Designing a nanobody against a bacterial DUF721 domain-containing protein

Target, the DUF721 domain-containing protein: MSMYLHDKNKRDLTNVSDVLDGLIARIAGTTGGVLLHLKKAWPELAGPSWSGRSDPVRIDGDTLVIEVENGSVASLLRFESPTLLSDLESALGSLPFTKVRLRVRRRQ

Starting binder, a nanobody numbered sequentially: QVQLVESGGGLVQPRGSLRLSCAASGFTISDYPMSWYRQAPGKEREMVSTIFGQNDIENYSDSVKGRFTISRDNAKNTVYLHMNSLKPEDTAVYYCNAFRHSHRPWGQGTQVTVSS

Folding the sequences together gives this model.
């Protein structure tokens, strides 16, 4: 089983990364795979309003936990979270969560 | 004018293949995630596949994963859906759409029919 050639070396590295991502998703189950996908595609999923100011960090039961940079962002995203959920479903299909919980980043 | 035109549908036998095309005008497809949806008679429209502009990350519904491949040609401003191993359950009108475009344009769709 050959992985890649030299354009193939790029593909070899990508293929190894894809295999590791697949293994992580399989071990963590369906919710872990969705979270990994959310993290990778977050800039486009969240859009310019949120992508640099938020990060999806965990799926807890039926709730997606999103870390945000400060309380002002939390207030705005709380108001907009139904729209965000609708957008996520539109792009990803069925989701393992129906709610969002916001957590302000504990930076010092 | 923002416009999306789907094409490439048709009648195909089970286990056959088709390639759908979505030609975009009025905007640049690499600026948006591009998605394929389908709607079978009597059913709700469902997401089939999405390709994201950054890093060309691809997402597929479980029902098509492994059989369908989404791709784009930025020079032609066109998105493709390569469908292999088609099943009667894939029969639907297929639509493309640009995620987060302010007008959220829908095309007229293209019919795919897989004979049973």

All structures and binding effects here are predictions from computer-modelled interfaces, not measurements.

1. Binder Ile57 in CDR2 rests against target His37 and Lys40, and binder Phe99 in CDR3 against target Leu45, Asp87 and Ala91. Is p.Ile57Leu with p.Phe99Gln predicted to be beneficial, detrimental or neutral? Beneficial, so this variant becomes the incumbent, the design to build on. Leu57 meets target Lys40 and Ala41, while Gln99 hydrogen-bonds to the side chain and backbone of target Ser90. Binder Arg100 trades its salt bridge with target Asp87 for a bond to the target's Glu44 backbone. The new bonds may explain the gain, though neither substitution is tested alone.

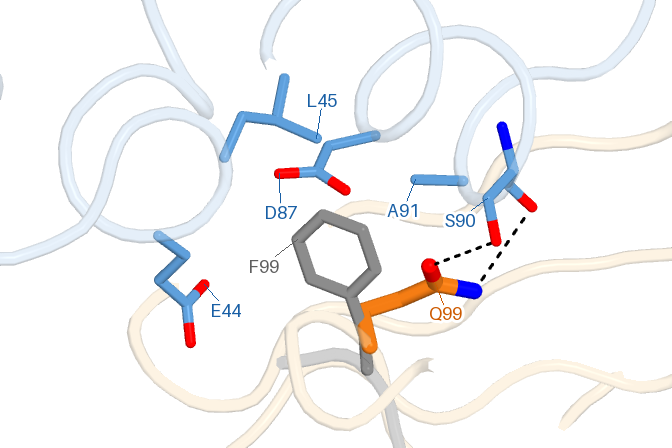
Substitution p.Phe99Gln near target Ser90 and Ala91, with the old side chain gray, the new orange and target residues blue. In every panel, a dashed line is a polar contact in that particular model; the description keeps to bonds found in a majority of the models.

2. The backbone of binder Gly53 hydrogen-bonds to target Glu44, and binder Leu57 touches target Lys40 and Ala41. What consequence do p.Gly53Pro and p.Leu57Tyr have for binding? Predicted binding becomes much weaker, and no reliable pose emerges. Proline lacks a backbone NH to donate, and tyrosine may be too bulky here.

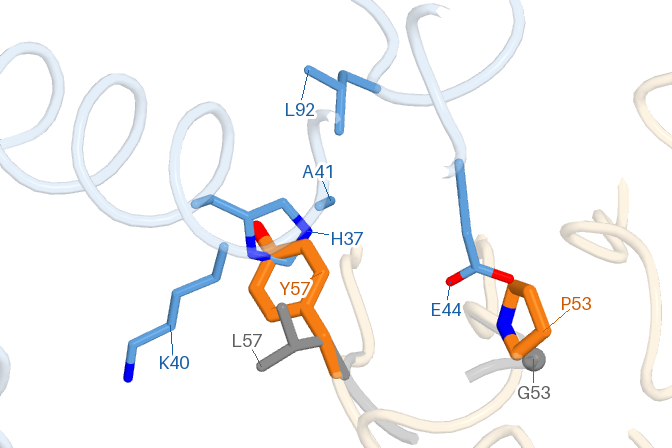
Substitutions p.Gly53Pro and p.Leu57Tyr, overlaid on the incumbent's pose near target Lys40 and Glu44.

3. Binder Tyr32 in CDR1 grazes target Glu44, on which binder Pro33 rests. Would the p.Tyr32Asp, p.Pro33Lys variant bind better or worse than the incumbent? Far worse, by prediction, with no dependable placement. Although lysine complements glutamate in charge, the loop may need proline's compact, rigid ring or its neighbouring tyrosine.

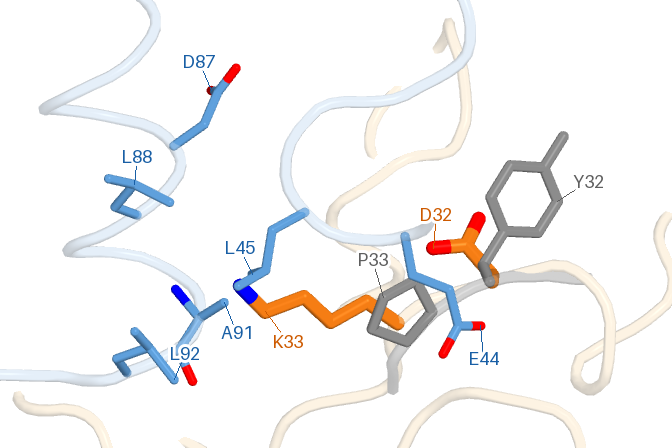
Substitutions p.Tyr32Asp and p.Pro33Lys, overlaid on the incumbent's pose near target Glu44 and Leu45.

4. Binder Gln54 bonds through its backbone to target Glu44, while binder Arg100 bonds to that glutamate's backbone and touches target Gly47. Is binding impaired by p.Gln54Pro with p.Arg100Tyr? Yes, severe impairment is predicted, and the pose becomes uncertain. Two hydrogen bonds to the same target residue may be lost together.

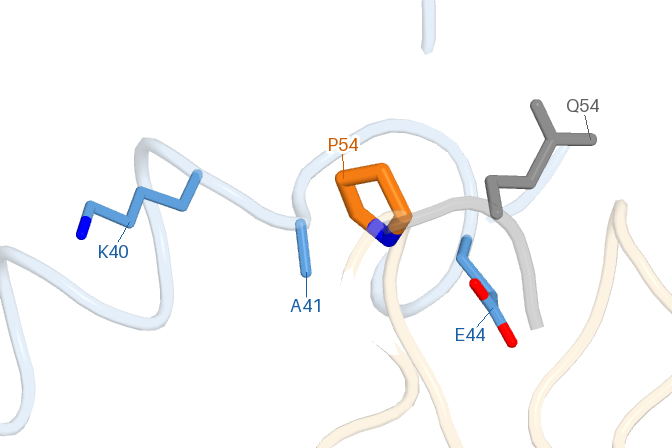
Substitution p.Gln54Pro beside target Lys40, Ala41 and Glu44.

5. Binder Pro33 and Arg100 both contact target Glu44. Is binding lower or higher after p.Pro33Ile and p.Arg100Ser? Lower, as modelled. Ile33 reaches target Glu44, Leu45 and Ala91, but Ser100 finds no stable partner. The pose shifts, bringing binder His101 against target Gly47 and Pro48, while binder Tyr37 and Gln99 each lose a bond to target Ser90. The extra packing apparently cannot repay the lost bonds.

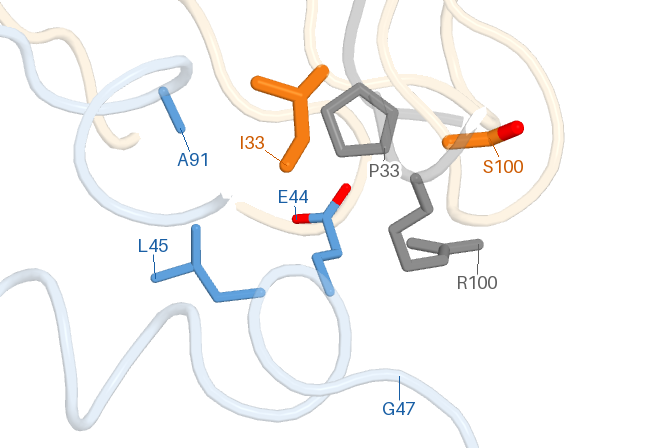
Substitutions p.Pro33Ile and p.Arg100Ser with target Glu44, Leu45, Gly47 and Ala91.

6. In CDR2, binder Phe52 lies against target Ala41, Glu44 and Leu45, and binder Asn59 bonds to the backbone of target Leu92. Which label fits p.Phe52Lys with p.Asn59Leu: beneficial, detrimental or neutral? Strongly detrimental in the prediction, leaving no trustworthy pose. Lysine probably suits this largely nonpolar helical patch poorly, and leucine's side chain cannot hydrogen-bond.

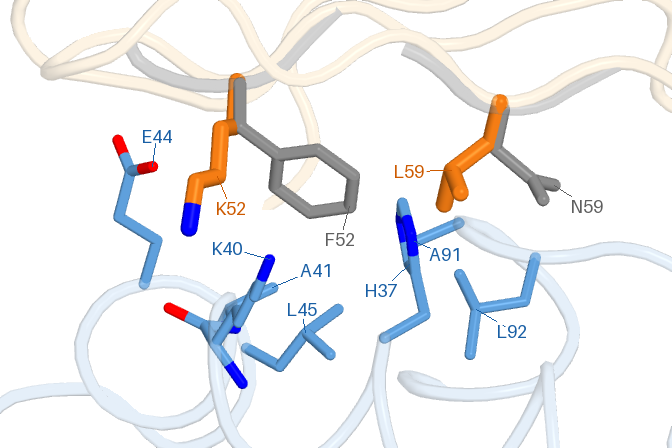
Substitutions p.Phe52Lys and p.Asn59Leu, overlaid on the incumbent's pose near target Leu45 and Leu92.

7. Binder Phe52 covers that same patch, while binder Asn55 only brushes target Lys40. What do p.Phe52Met and p.Asn55Arg do to binding? It is expected to become much weaker, with no clear docking position. Methionine is hydrophobic but may be a poor substitute for a flat ring, although the arginine's effect is not separated out.

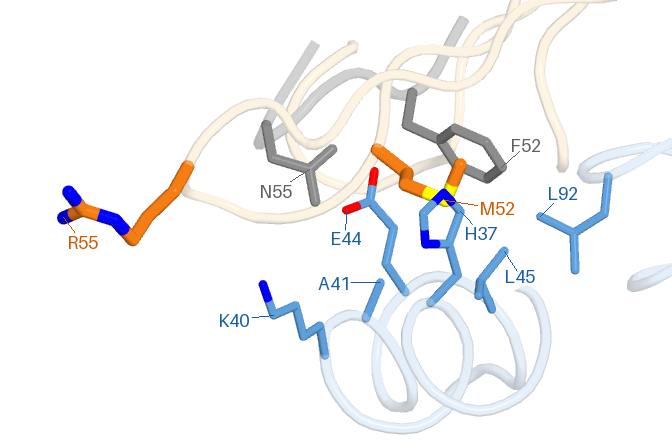
Substitutions p.Phe52Met and p.Asn55Arg with target Lys40, Ala41, Glu44 and Leu45.

8. Binder Phe52 and Arg100 both engage target Glu44 and its neighbours. Would a variant with p.Phe52Leu and p.Arg100Gly bind better or worse than the incumbent? Computed binding is far worse, and the contacts cannot be assigned. Leucine may underfill the ring's space, while glycine removes a bonding side chain and may loosen CDR3.

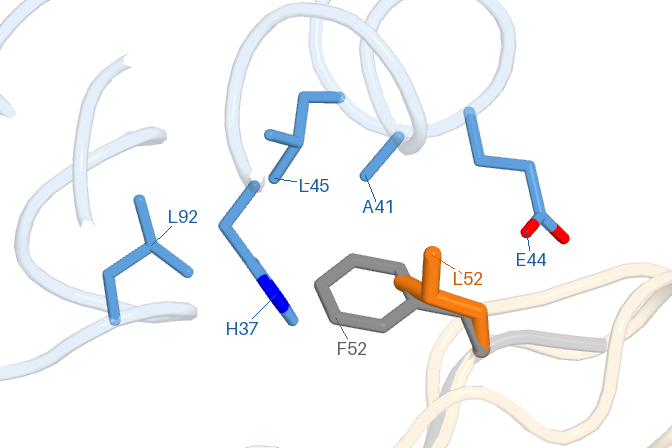
Substitution p.Phe52Leu, overlaid on the incumbent's pose near target Ala41, Glu44 and Leu45.

9. Binder Ser35 lightly touches target Ser90 and Ala91, where binder Gln99 packs and makes its hydrogen bonds. Do p.Ser35Thr and p.Gln99Arg impair binding? Yes, greatly, according to the prediction, and no convincing complex forms. Both side chains grow, so crowding against this target helix is plausible.

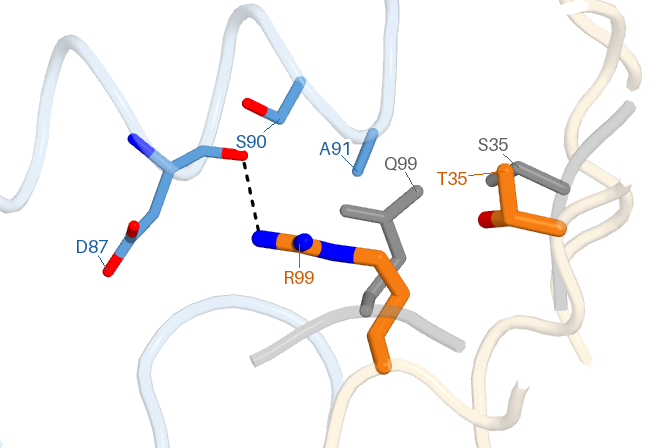
Substitutions p.Ser35Thr and p.Gln99Arg with target Asp87, Ser90 and Ala91.

10. Binder Gln99 and Arg100 tie CDR3 to target Ser90 and Glu44, respectively. Is binding lower or higher after p.Gln99Pro and p.Arg100Gly? Predicted binding is lower, and the arrangement is uncertain. Neither replacement has a hydrogen-bonding side chain, which probably undoes both ties.

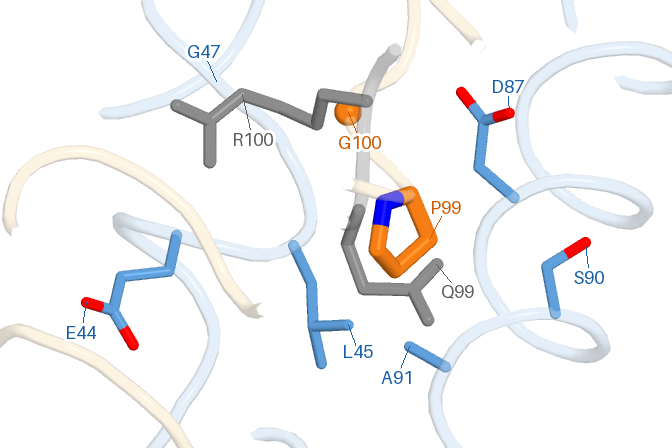
Substitutions p.Gln99Pro and p.Arg100Gly with target Glu44, Gly47 and Ser90.

11. In CDR2, binder Asn55 and Glu58 just skim target Lys40 and His37, respectively. Is p.Asn55Arg with p.Glu58Asn beneficial, detrimental or neutral? Beneficial, as modelled, and both are carried forward. Neither new residue holds a steady contact. However, binder Leu57 gains a backbone bond to target His37, binder Asn59 touches that histidine, and binder Arg100 meets target Asp87, while binder Gln54 releases target Glu44. The benefit may be indirect, through loop adjustment or altered charge. Arginine's acceptability here suggests that losing Phe52 is the main problem in variant 7.

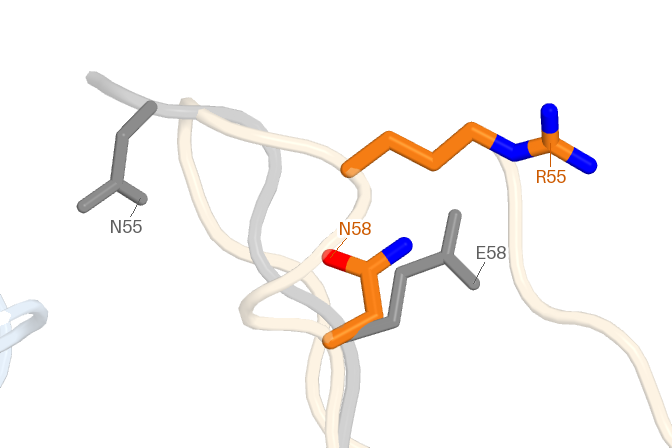
Substitutions p.Asn55Arg and p.Glu58Asn, with the earlier binder overlaid on the variant's pose and no target residue close enough to draw.

12. Binder Phe52 sits on target Ala41, Glu44 and Leu45, and binder Arg104 in CDR3 forms a salt bridge with target Asp87. What consequence do p.Phe52Tyr and p.Arg104Asn have? Predicted binding becomes much weaker, without a credible pose. The added hydroxyl may fit badly, the lost charge pair may matter, or both.

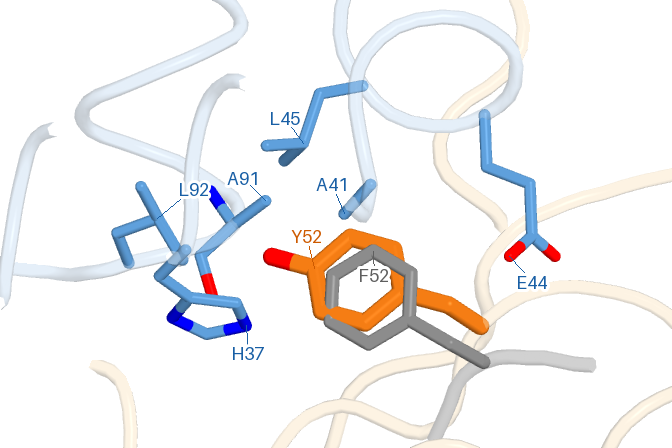
Substitution p.Phe52Tyr, overlaid on the incumbent's pose near target Ala41, Glu44 and Leu45.

13. Binder Gly53 bonds through its backbone to target Glu44, and binder Asn59 touches target His37 and Leu92, bonding to the latter's backbone. Would the p.Gly53Ser, p.Asn59Tyr variant bind better or worse? Better, by prediction, making it the new incumbent. Ser53 keeps the backbone bond and adds another to target Glu44 through its hydroxyl. Tyr59 lies against target His37 and Leu92 without asparagine's bond, and binder Leu57 loses its packing against that histidine. The added bond, the broad ring or both probably outweigh the losses.

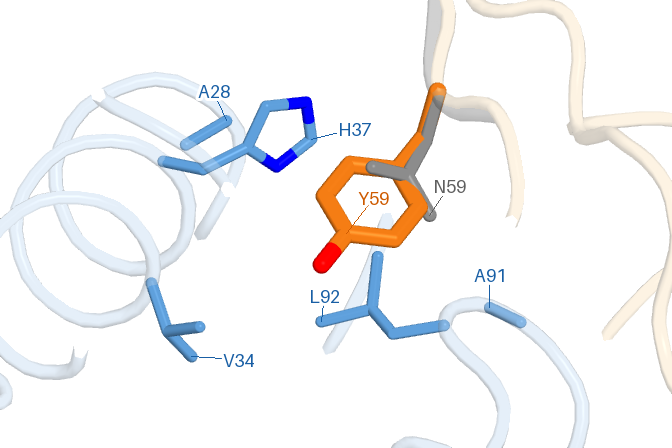
Substitution p.Asn59Tyr near target His37 and Leu92, with the earlier binder overlaid on the variant's pose.

14. Binder Thr50 in CDR2 bonds to the backbone of target Ala91, and binder Tyr59 contacts target His37 and Leu92. Is binding impaired by p.Thr50Gln with p.Tyr59Trp? Yes, a large loss is predicted, and the binder cannot be placed reliably. The larger side chains may overfill a snug region.

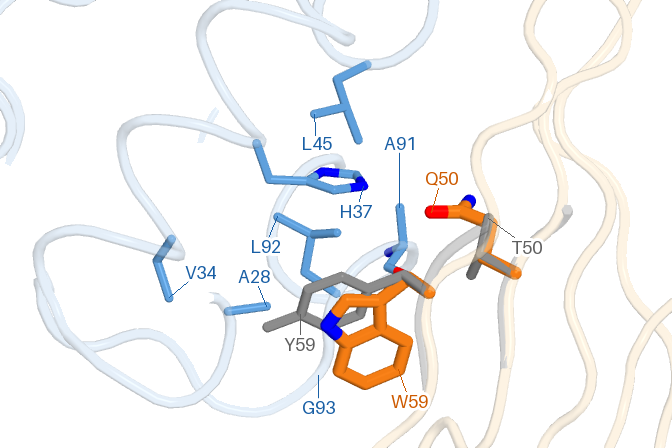
Substitutions p.Thr50Gln and p.Tyr59Trp, overlaid on the incumbent's pose near target His37, Ala91 and Leu92.

15. Binder Pro33 leans on target Glu44, and binder Thr50 both touches and bonds to target Ala91. Is binding lower or higher after p.Pro33Ser and p.Thr50Ser? Much lower in the model, with no well-defined pose. Serine retains threonine's hydroxyl, so lost nonpolar packing or CDR1 rigidity is a plausible cause.

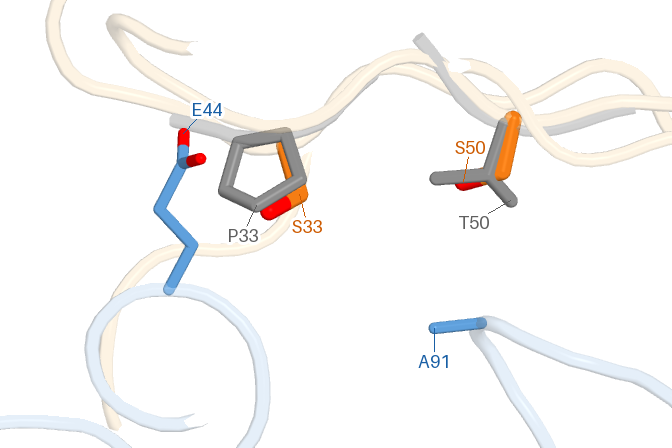
Substitutions p.Pro33Ser and p.Thr50Ser, overlaid on the incumbent's pose near target Glu44 and Ala91.

16. Binder Tyr59 rests on target His37 and Leu92, and binder Gln99 bonds to target Ser90. Are the reversions p.Tyr59Asn and p.Gln99Phe together beneficial, detrimental or neutral? Detrimental, as computed. Asn59 regains its bond to target Leu92, and Phe99 its contacts with target Leu45, Asp87 and Ala91. The pose shifts: binder Tyr37 loses a bond to target Ser90, and binder Arg100 leaves target Glu44 and Gly47 for the target's Leu45 backbone. As in variant 5, reduced bonding to target Ser90 may contribute.

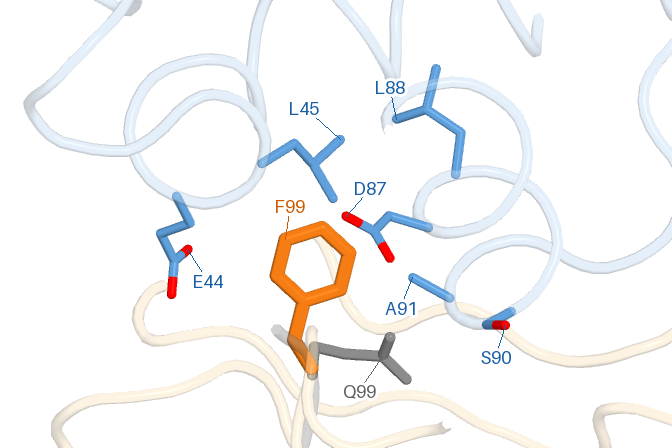
Substitution p.Gln99Phe with target Leu45, Asp87, Ser90 and Ala91.

The best design is variant 13, predicted to bind far better than the start. It carries p.Gly53Ser, p.Asn55Arg, p.Ile57Leu, p.Glu58Asn, p.Asn59Tyr and p.Phe99Gln.

Its sequence: QVQLVESGGGLVQPRGSLRLSCAASGFTISDYPMSWYRQAPGKEREMVSTIFSQRDLNYYSDSVKGRFTISRDNAKNTVYLHMNSLKPEDTAVYYCNAQRHSHRPWGQGTQVTVSS

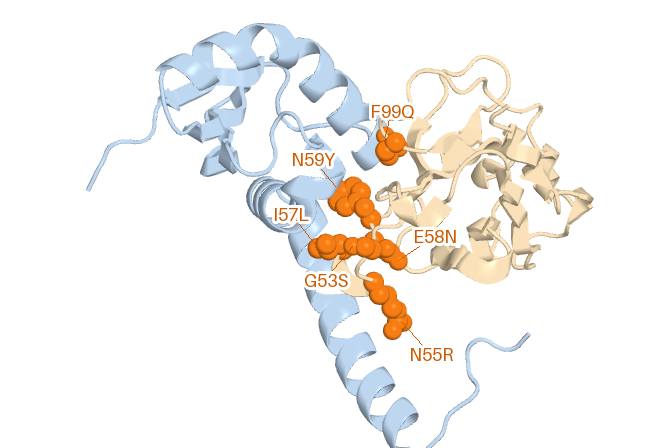
The final complex, with the target pale blue, the binder pale orange and the changed side chains as orange spheres.

The predictions favor a binder that hydrogen-bonds to target Glu44 and Ser90 and fits closely against the helices carrying them. Around target Glu44, that means compact Pro33, aromatic Phe52, small, polar Ser53 and long, hydrogen-donating Arg100 on the binder. At target Ser90 and Ala91, it means hydrogen bonds from binder Tyr37, Gln99 and Thr50. Binder Leu57 supplies nonpolar packing at target Lys40 and Ala41, as binder Met47 and Tyr59 do at target Leu92. In the final model, binder Arg55 also bonds to target Ser17, and binder Lys65 to the backbone of target Ala25.

The predictions disfavor replacing binder Pro33, Thr50, Phe52, Gln99 or Arg100, and putting proline at binder positions 53 or 54. Because every substitution is tested with a partner, these preferences for individual positions remain inferences.